Client: What is the target, and where does the binder sit?

Consultant: It is a DUF4878 domain-containing protein from an unclassified Paenibacillus, possibly just one domain of it. The site spans helices, strands and loops, and is rich in aromatic residues. Every structure and outcome here is a prediction, with no binding measurements behind it.

Client: The target sequence is: MLDGFRTIKQQKLSDDPELNSVVVSYLDDFNDIYKWSEYASDDFIAKVYMWCSGDTSESKTIDEMKALYAEISKETANITDYEINEMNKINADEYEVVVYRSWDNGSDDTAVYSMIKMDGVWKVDDRY

The starting design, a 64-residue minibinder, is: MSEKEVLELFRRKAEEFRKSKDHKELLEIVAIYHALQKYAEDEGFDEAYEEIKKFLLDVIPQFQ

Backbone model:
């Protein structure tokens, strides 16, 4: 068996097709904040911006935060692959999603996302 | 504080973050970087600024 070949992504998906679509879209669009932010809450966008910039002033709009993060992210490491390992239902409006991520700098990690249903729409709301 | 002293402080904090992986420790490094943005306008800290920037560009997207 040739260990270096990958022909398909392994994804352990939930029974909720809308949740699955949001998680996959967020991860497929991970490297472009103008795309992934459509699948994320404003609180999550603000949190990512704060960690990226150190700016705790609360003086910026969400659109300003996106623009500043987009500029920085042109130079950041990017994911090149992912594997959804778990989708754990907490309740009807909340899941935890465990994702293995590979990066273009040669590293990998595992992220746990909190998915929350807000006004009938699933969003990425937190990262542990 | 000299550029060498800033780099030594940063390298200690970066090593502590690598061991702990505590997000609060990363915020301390981000605070150093933000402070240096003001100093970079005064010259003399370019190496420290660029080294910390390179580290953060690798690590920041992990919080996404």
């Amino acid at each position: 068996m040739l260990d270096g070949f990958r022909t398909i992504k392994q994804q352990k998906l939930s029974d909720d097709p809308e949740l699955n679509s949001v998680v996959v879209s967020y991860l497929d669009d991970f490297n472009d904040i103008y795309k992934w932010s459509e699948y994320a809450s404003d609180d999550f966008i603000a949190k990512v911006y704060m960690w990226c910039s150190g700016d705790t002033s609360e003086s910026k709009t969400i659109d300003e935060m996106k623009a500043l993060y987009a500029e920085i992210s042109k130079e950041t490491a990017n994911i090149t692959d992912y594997e959804i390992n778990e989708m754990n239902k907490i309740n009807a409006d909340e899941y935890e999603v465990v994702v293995y991520r590979s990066w273009d700098n040669g590293s990998d990690d595992t992220a746990v996302y909190s998915m929350i249903k807000m006004d009938g729409v699933w969003k990425v709301d937190d990262r542990y | 504080m000299s550029e060498k002293e800033v780099l030594e402080l940063f390298r200690r904090k970066a090593e502590e973050f690598r061991k702990s992986k505590d997000h609060k420790e990363l915020l301390e490094i981000v605070a150093i970087y933000h402070a240096l943005q003001k100093y970079a306008e005064d010259e003399g800290f370019d190496e420290a600024y660029e080294e910390i920037k390179k580290f953060l560009l690798d690590v920041i997207p992990q919080f996404q």

Which parts meet?

Consultant: The binder's second helix lies against target W51 and G54. Its third helix runs past target E75, T76, A77 and W103, and its terminal Q64 sits among target Y26, F30, W36, Y69 and Y113. Each mutant is compared with the working design, the best so far.

Client: What does F63Y do to the binder?

Consultant: Predicted affinity is essentially unchanged, so it is not kept. Either ring rests against target W51 from the third helix, and the added hydroxyl finds no steady partner.

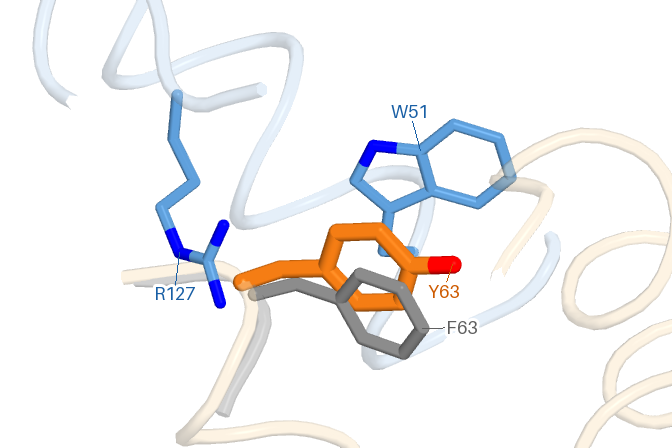
F63Y is shown near target W51 and R127, with the old side chain gray, the new one orange and target residues blue. These views use one predicted model apiece and draw its polar contacts as dashes; some don't hold up in repeat predictions, and the text doesn't count them.

Client: And L27I/F63Y?

Consultant: This mutant ranks about level, and the start remains the working design. Y63 still meets target W51, but I27 in the second helix loses leucine's contact with it, and binder V30 leaves target G54. Those contacts seem dispensable here.

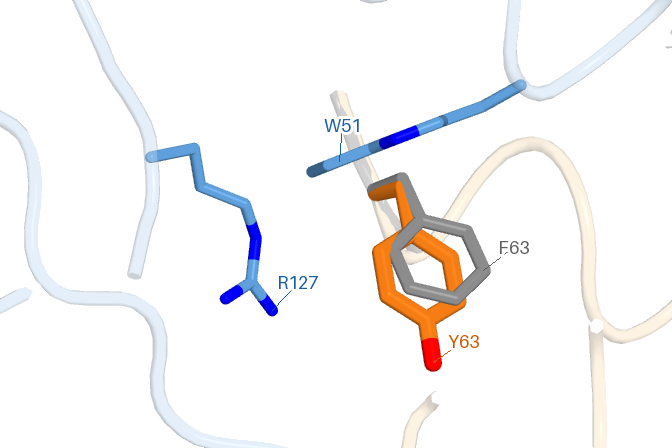
F63Y appears with target W51 and R127.

Client: What about F63M/Q64P?

Consultant: It is about equal by the score and is not adopted. M63 keeps target W51, adds C52 and hydrogen-bonds through its backbone to R127. P64 lies against target F30, W36, V48 and Y69 but lacks glutamine's side-chain hydrogen bonds. Binder I60 gains contacts, while binder K53 loses its salt bridge to target E75. Gains and losses may cancel.

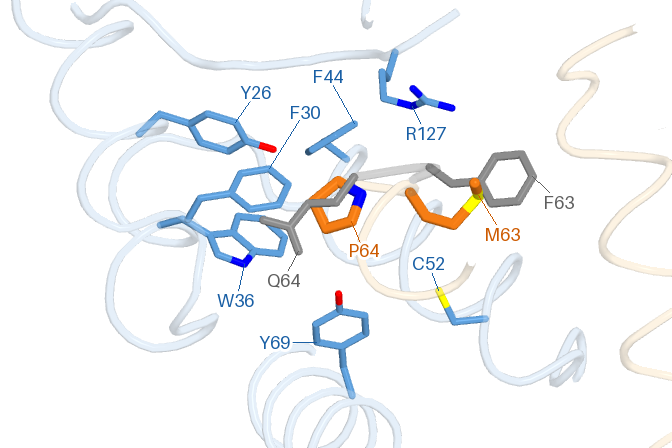
Q64P/F63M is drawn with target residues including F30, W36, C52, Y69 and R127.

Client: How does H23P/F63M fare?

Consultant: It is predicted to strengthen binding and becomes the working design. In the second helix, H23 only grazed target W51, whereas P23 sits against it, as does M63. Binder V30 loses target G54. Proline's nonpolar ring may suit the tryptophan surface, but neither mutation is tested alone.

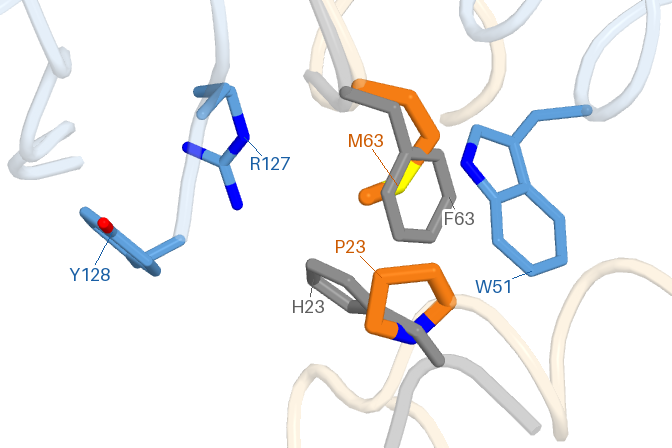
F63M/H23P is shown beside target W51, R127 and Y128.

Client: What happens with P61W?

Consultant: Predicted affinity decreases sharply, so P61 stays. That third-helix proline nestles against target T76, A77 and W103, and with tryptophan the model cannot place the binder reliably. The space probably cannot take so large a ring.

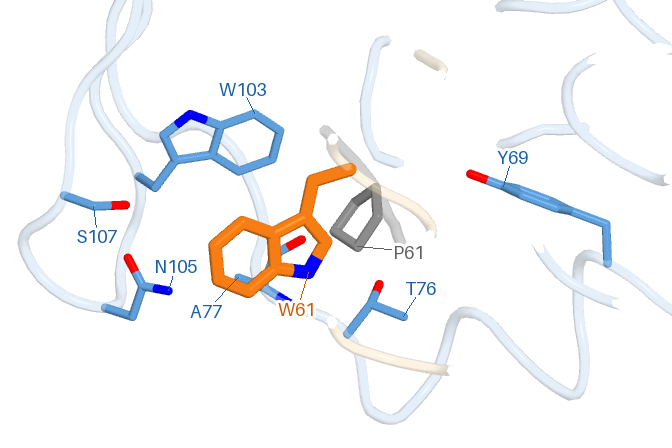
P61W is pictured with target residues including T76, A77 and W103.

Client: And K53R?

Consultant: It ranks much the same and is not carried forward. Lysine and arginine both offer a positive charge from the third helix, and both form a salt bridge with target E75.

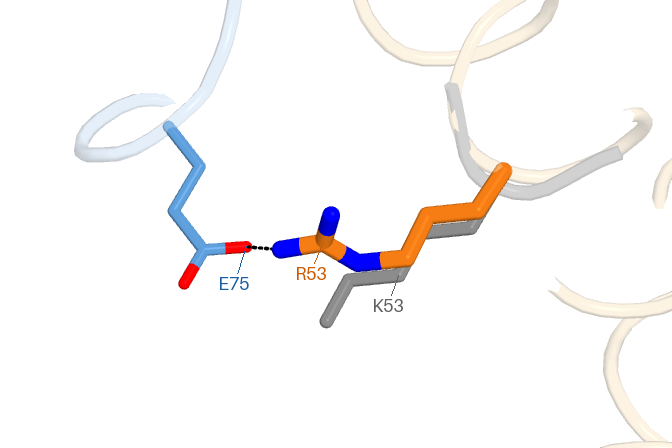
K53R is shown with target E75.

Client: What about P61E?

Consultant: The mutant is far less likely to bind, by the model, and is dropped. No dependable arrangement replaces proline's fit against target T76, A77 and W103. Since tryptophan also fares badly, I infer that this spot prefers a compact, uncharged side chain, or proline's particular backbone shape.

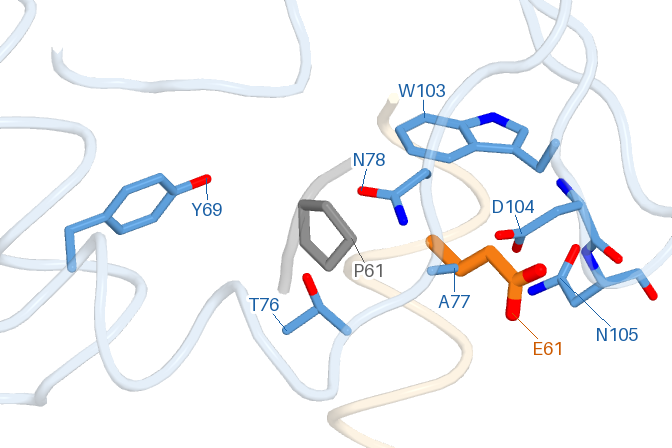
P61E, laid onto the earlier design's pose, appears near target T76, A77 and W103.

Client: How does Q62F compare?

Consultant: It ranks lower, so Q62 remains. Both residues hydrogen-bond through the third helix's backbone to target R101 and R127 and touch W103, and phenylalanine adds S107. Elsewhere, binder H34 gains target G54, but the K53 salt bridge and binder L57's contact with target T76 disappear. The ring may shift the binder unfavorably.

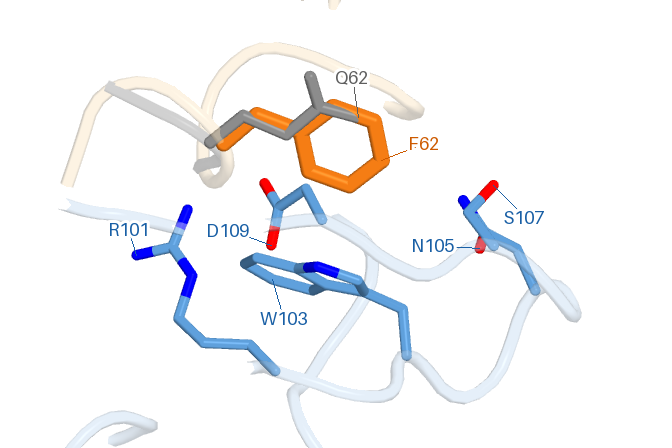
Q62F is drawn with target R101, W103, N105, S107 and D109.

Client: And P23I/Q62Y?

Consultant: The pair is predicted to weaken binding and is set aside. P23 lay against target W51, and Q62 engaged R101, R127 and W103. The mutant's placement is too uncertain to tell which mutation is responsible.

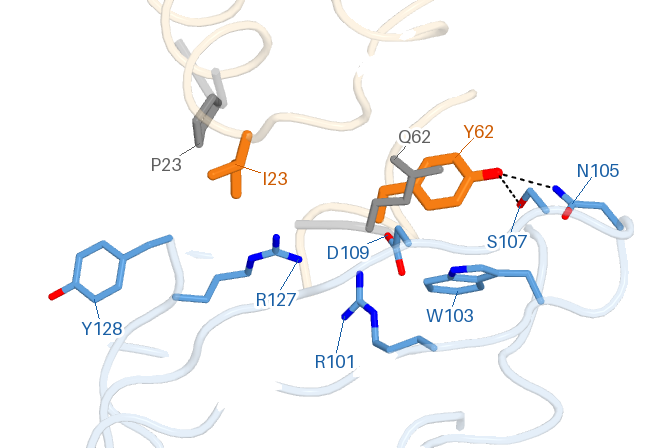
Q62Y/P23I is shown with target residues including R101, W103 and R127.

Client: What does Q62Y do alone?

Consultant: It is inferior by the score and is not kept. Tyrosine alone leaves the complex uncertain, so the previous result need not reflect P23I. As with phenylalanine, an aromatic ring seems to suit the area around target R101 and W103 less well than flexible, polar glutamine.

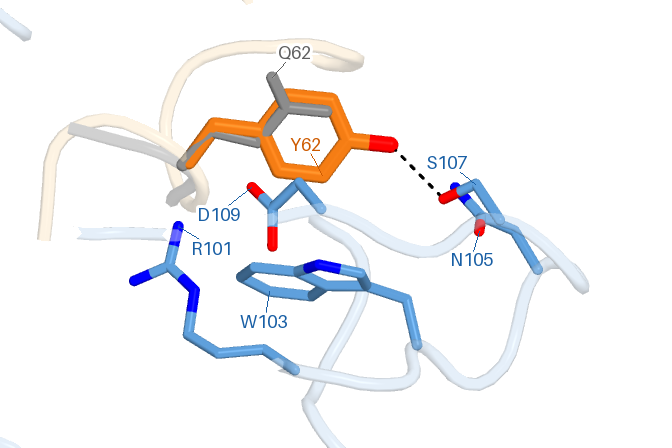
Q62Y appears among target R101, W103, N105, S107 and D109.

Client: What about L57N/Q62E?

Consultant: Predicted affinity decreases greatly, and the working design stands. L57 in the third helix rested on target E75 and T76, with a backbone-to-backbone hydrogen bond to A77. The mutant has no reliable placement. Asparagine removes nonpolar surface, and glutamate puts negative charge near target D109, so either could contribute.

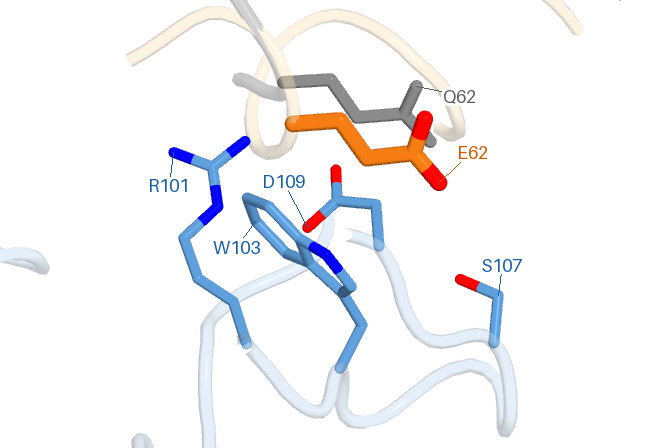
Q62E, laid onto the earlier design's pose, is shown with target R101, W103, S107 and D109.

Client: And K53F/Q62F?

Consultant: This mutant is less likely to bind, by the model, and is discarded. Its position on the target is unresolved. Phenylalanine cannot replace lysine's salt bridge to target E75, but Q62F already ranks lower alone, so the cost of K53F is unclear.

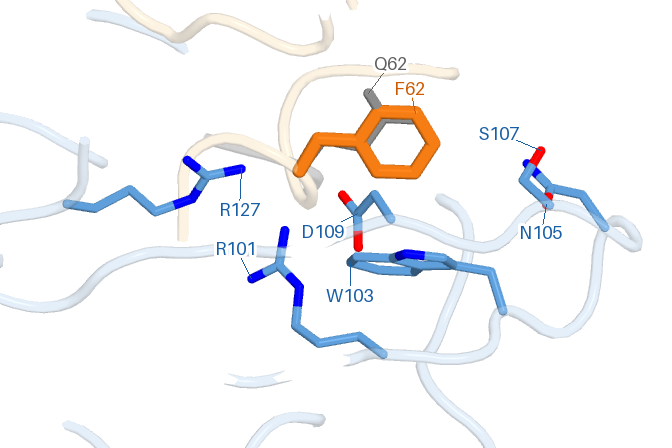
Q62F is pictured with target residues including R101, W103 and R127.

Client: How does L57F/P61N do?

Consultant: It ranks far lower and is not adopted. Leucine and proline together covered the target loop from E75 to A77, and no trustworthy complex emerges without them. A bulkier residue at 57 or a polar one at 61 may spoil that fit.

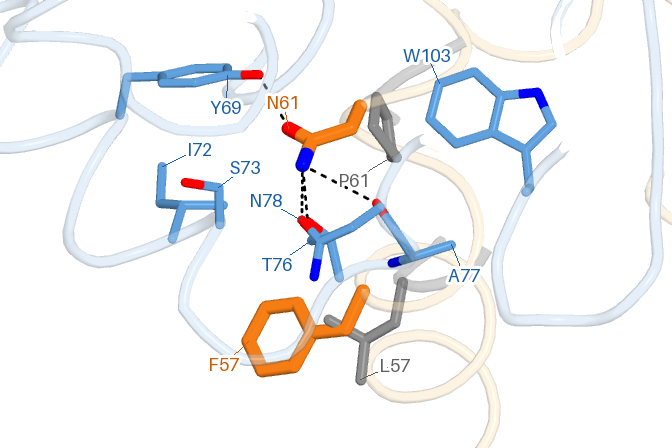
P61N/L57F is drawn with target residues including I72, T76, A77 and W103.

Client: What about V30Y/Q64M?

Consultant: It is predicted to weaken binding, so neither mutation stays. In the second helix, V30 touched target S53, while Y30 spreads over C52, S53 and G54 and hydrogen-bonds to the backbone of C52 and S53. M64 lies against target F30, W36, V48 and Y69 but gives up glutamine's hydrogen bonds to Y26, F30, W36 and Y69. That loss may matter, though P64 shed them too in a mutant that held level, so the contacts leave the cause open.

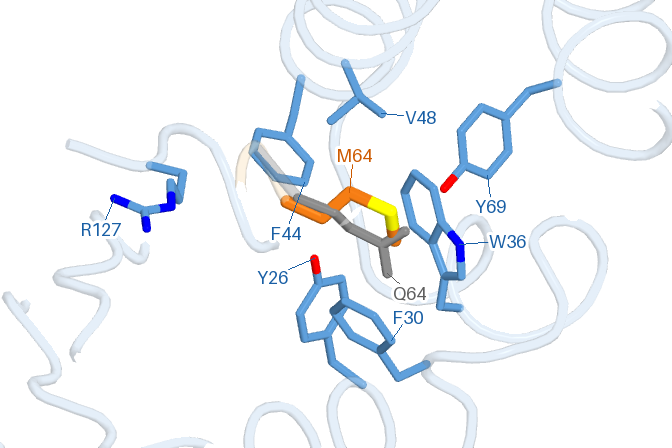
Q64M is shown with target residues including Y26, F30, W36, V48 and Y69.

Client: And D58L/I60V?

Consultant: Predicted affinity decreases, and the pair is dropped. In the third helix, D58 hydrogen-bonded to target N105 and I60 touched C52. The mutant cannot be placed with confidence. Leucine cannot make that side-chain bond and valine has less reach, but their effects are not separated.

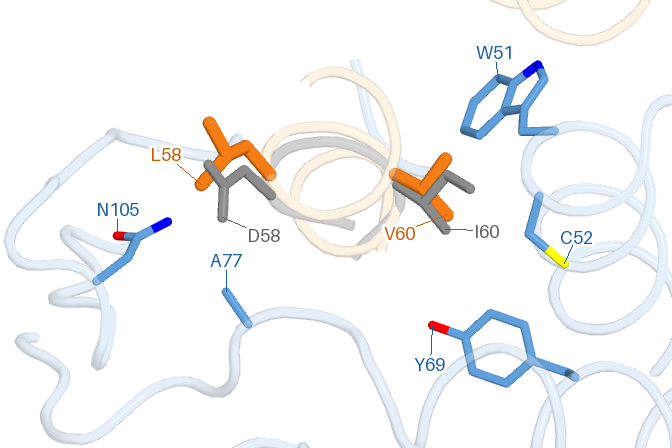
I60V/D58L appears with target residues including C52 and N105.

Client: What does L27M do?

Consultant: It is predicted to strengthen binding greatly and becomes the working design. Leucine touched target W51 and G54, whereas methionine lies against M50 and W51. Binder M63 gains target C52 and a backbone hydrogen bond to R127, and binder Q64 settles against target Y69. The longer, unbranched side chain may seat the whole binder better, even though the K53 salt bridge is lost.

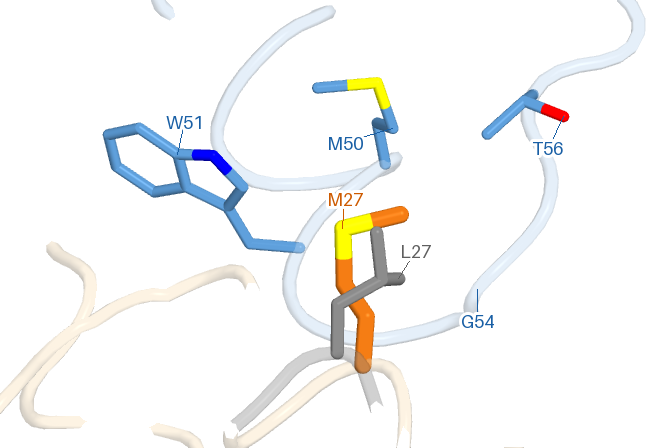
L27M is drawn with target M50, W51, G54 and T56.

Client: And E25V/H34N?

Consultant: The mutant is superior by the score and takes over as the working design. Both sites are in the second helix. Position 25 has no lasting target contact either way. H34 only brushed target S53, while N34 hydrogen-bonds to its backbone. Binder V30 gains target C52, and binder Q64 loses its bond to target W36. The new hydrogen bond is a plausible cause, but an indirect effect of E25V cannot be excluded.

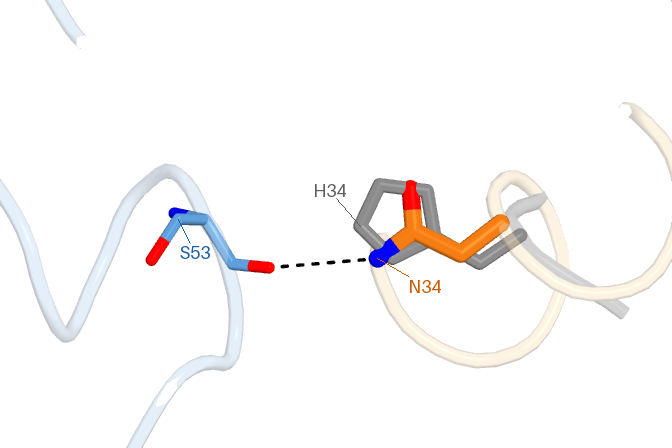
H34N is shown beside target S53.

Client: What about M63Y/Q64Y?

Consultant: It is far inferior by the score and is not kept. M63 touched target W51, C52 and R127, and Q64 made a web of hydrogen bonds among the target's aromatic residues. With both tyrosines, the model finds no convincing arrangement. Y63 was tolerated in the starting design, so crowding at 64 is a reasonable suspect, though the surroundings have since changed.

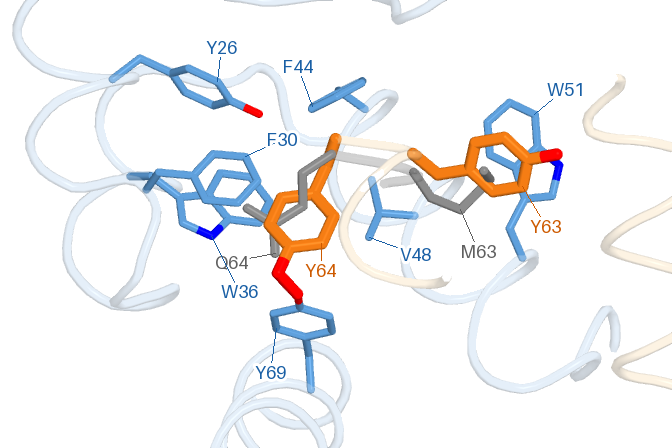
Q64Y/M63Y is pictured with target residues including F30, W36, W51 and Y69.

Client: Which design is best overall?

Consultant: The one carrying H23P/E25V/L27M/H34N/F63M. It ranks far higher than the start, and its interface is predicted with confidence. Its sequence is: MSEKEVLELFRRKAEEFRKSKDPKVLMEIVAIYNALQKYAEDEGFDEAYEEIKKFLLDVIPQMQ

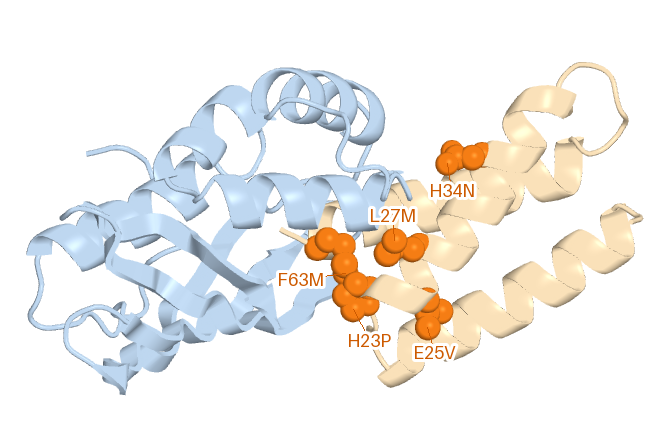
The whole final complex is shown with the target pale blue, the binder pale orange and side chains that differ from the start as orange spheres.

Client: So what does this target want from a binder?

Consultant: The predictions favor nonpolar side chains around target M50, W51 and C52, supplied by binder P23, M27, V30, I60 and M63. Methionine at 27 has the clearest support. They also favor leucine at 57 and compact proline at 61 against the target's E75 to A77 loop, and glutamine at 62 beside target R101 and W103.

The best design's polar contacts include N34 to the backbone of target S53, D58 to target N105, and Q64 within the aromatic pocket, though none is tested alone. The salt bridge from binder position 53 appears optional.

The predictions argue against tryptophan or glutamate at 61 and aromatic rings at 62. More tentatively, because the evidence comes from paired mutations, they discourage replacing L57, changing D58 and I60 together, or putting tyrosines at both 63 and 64.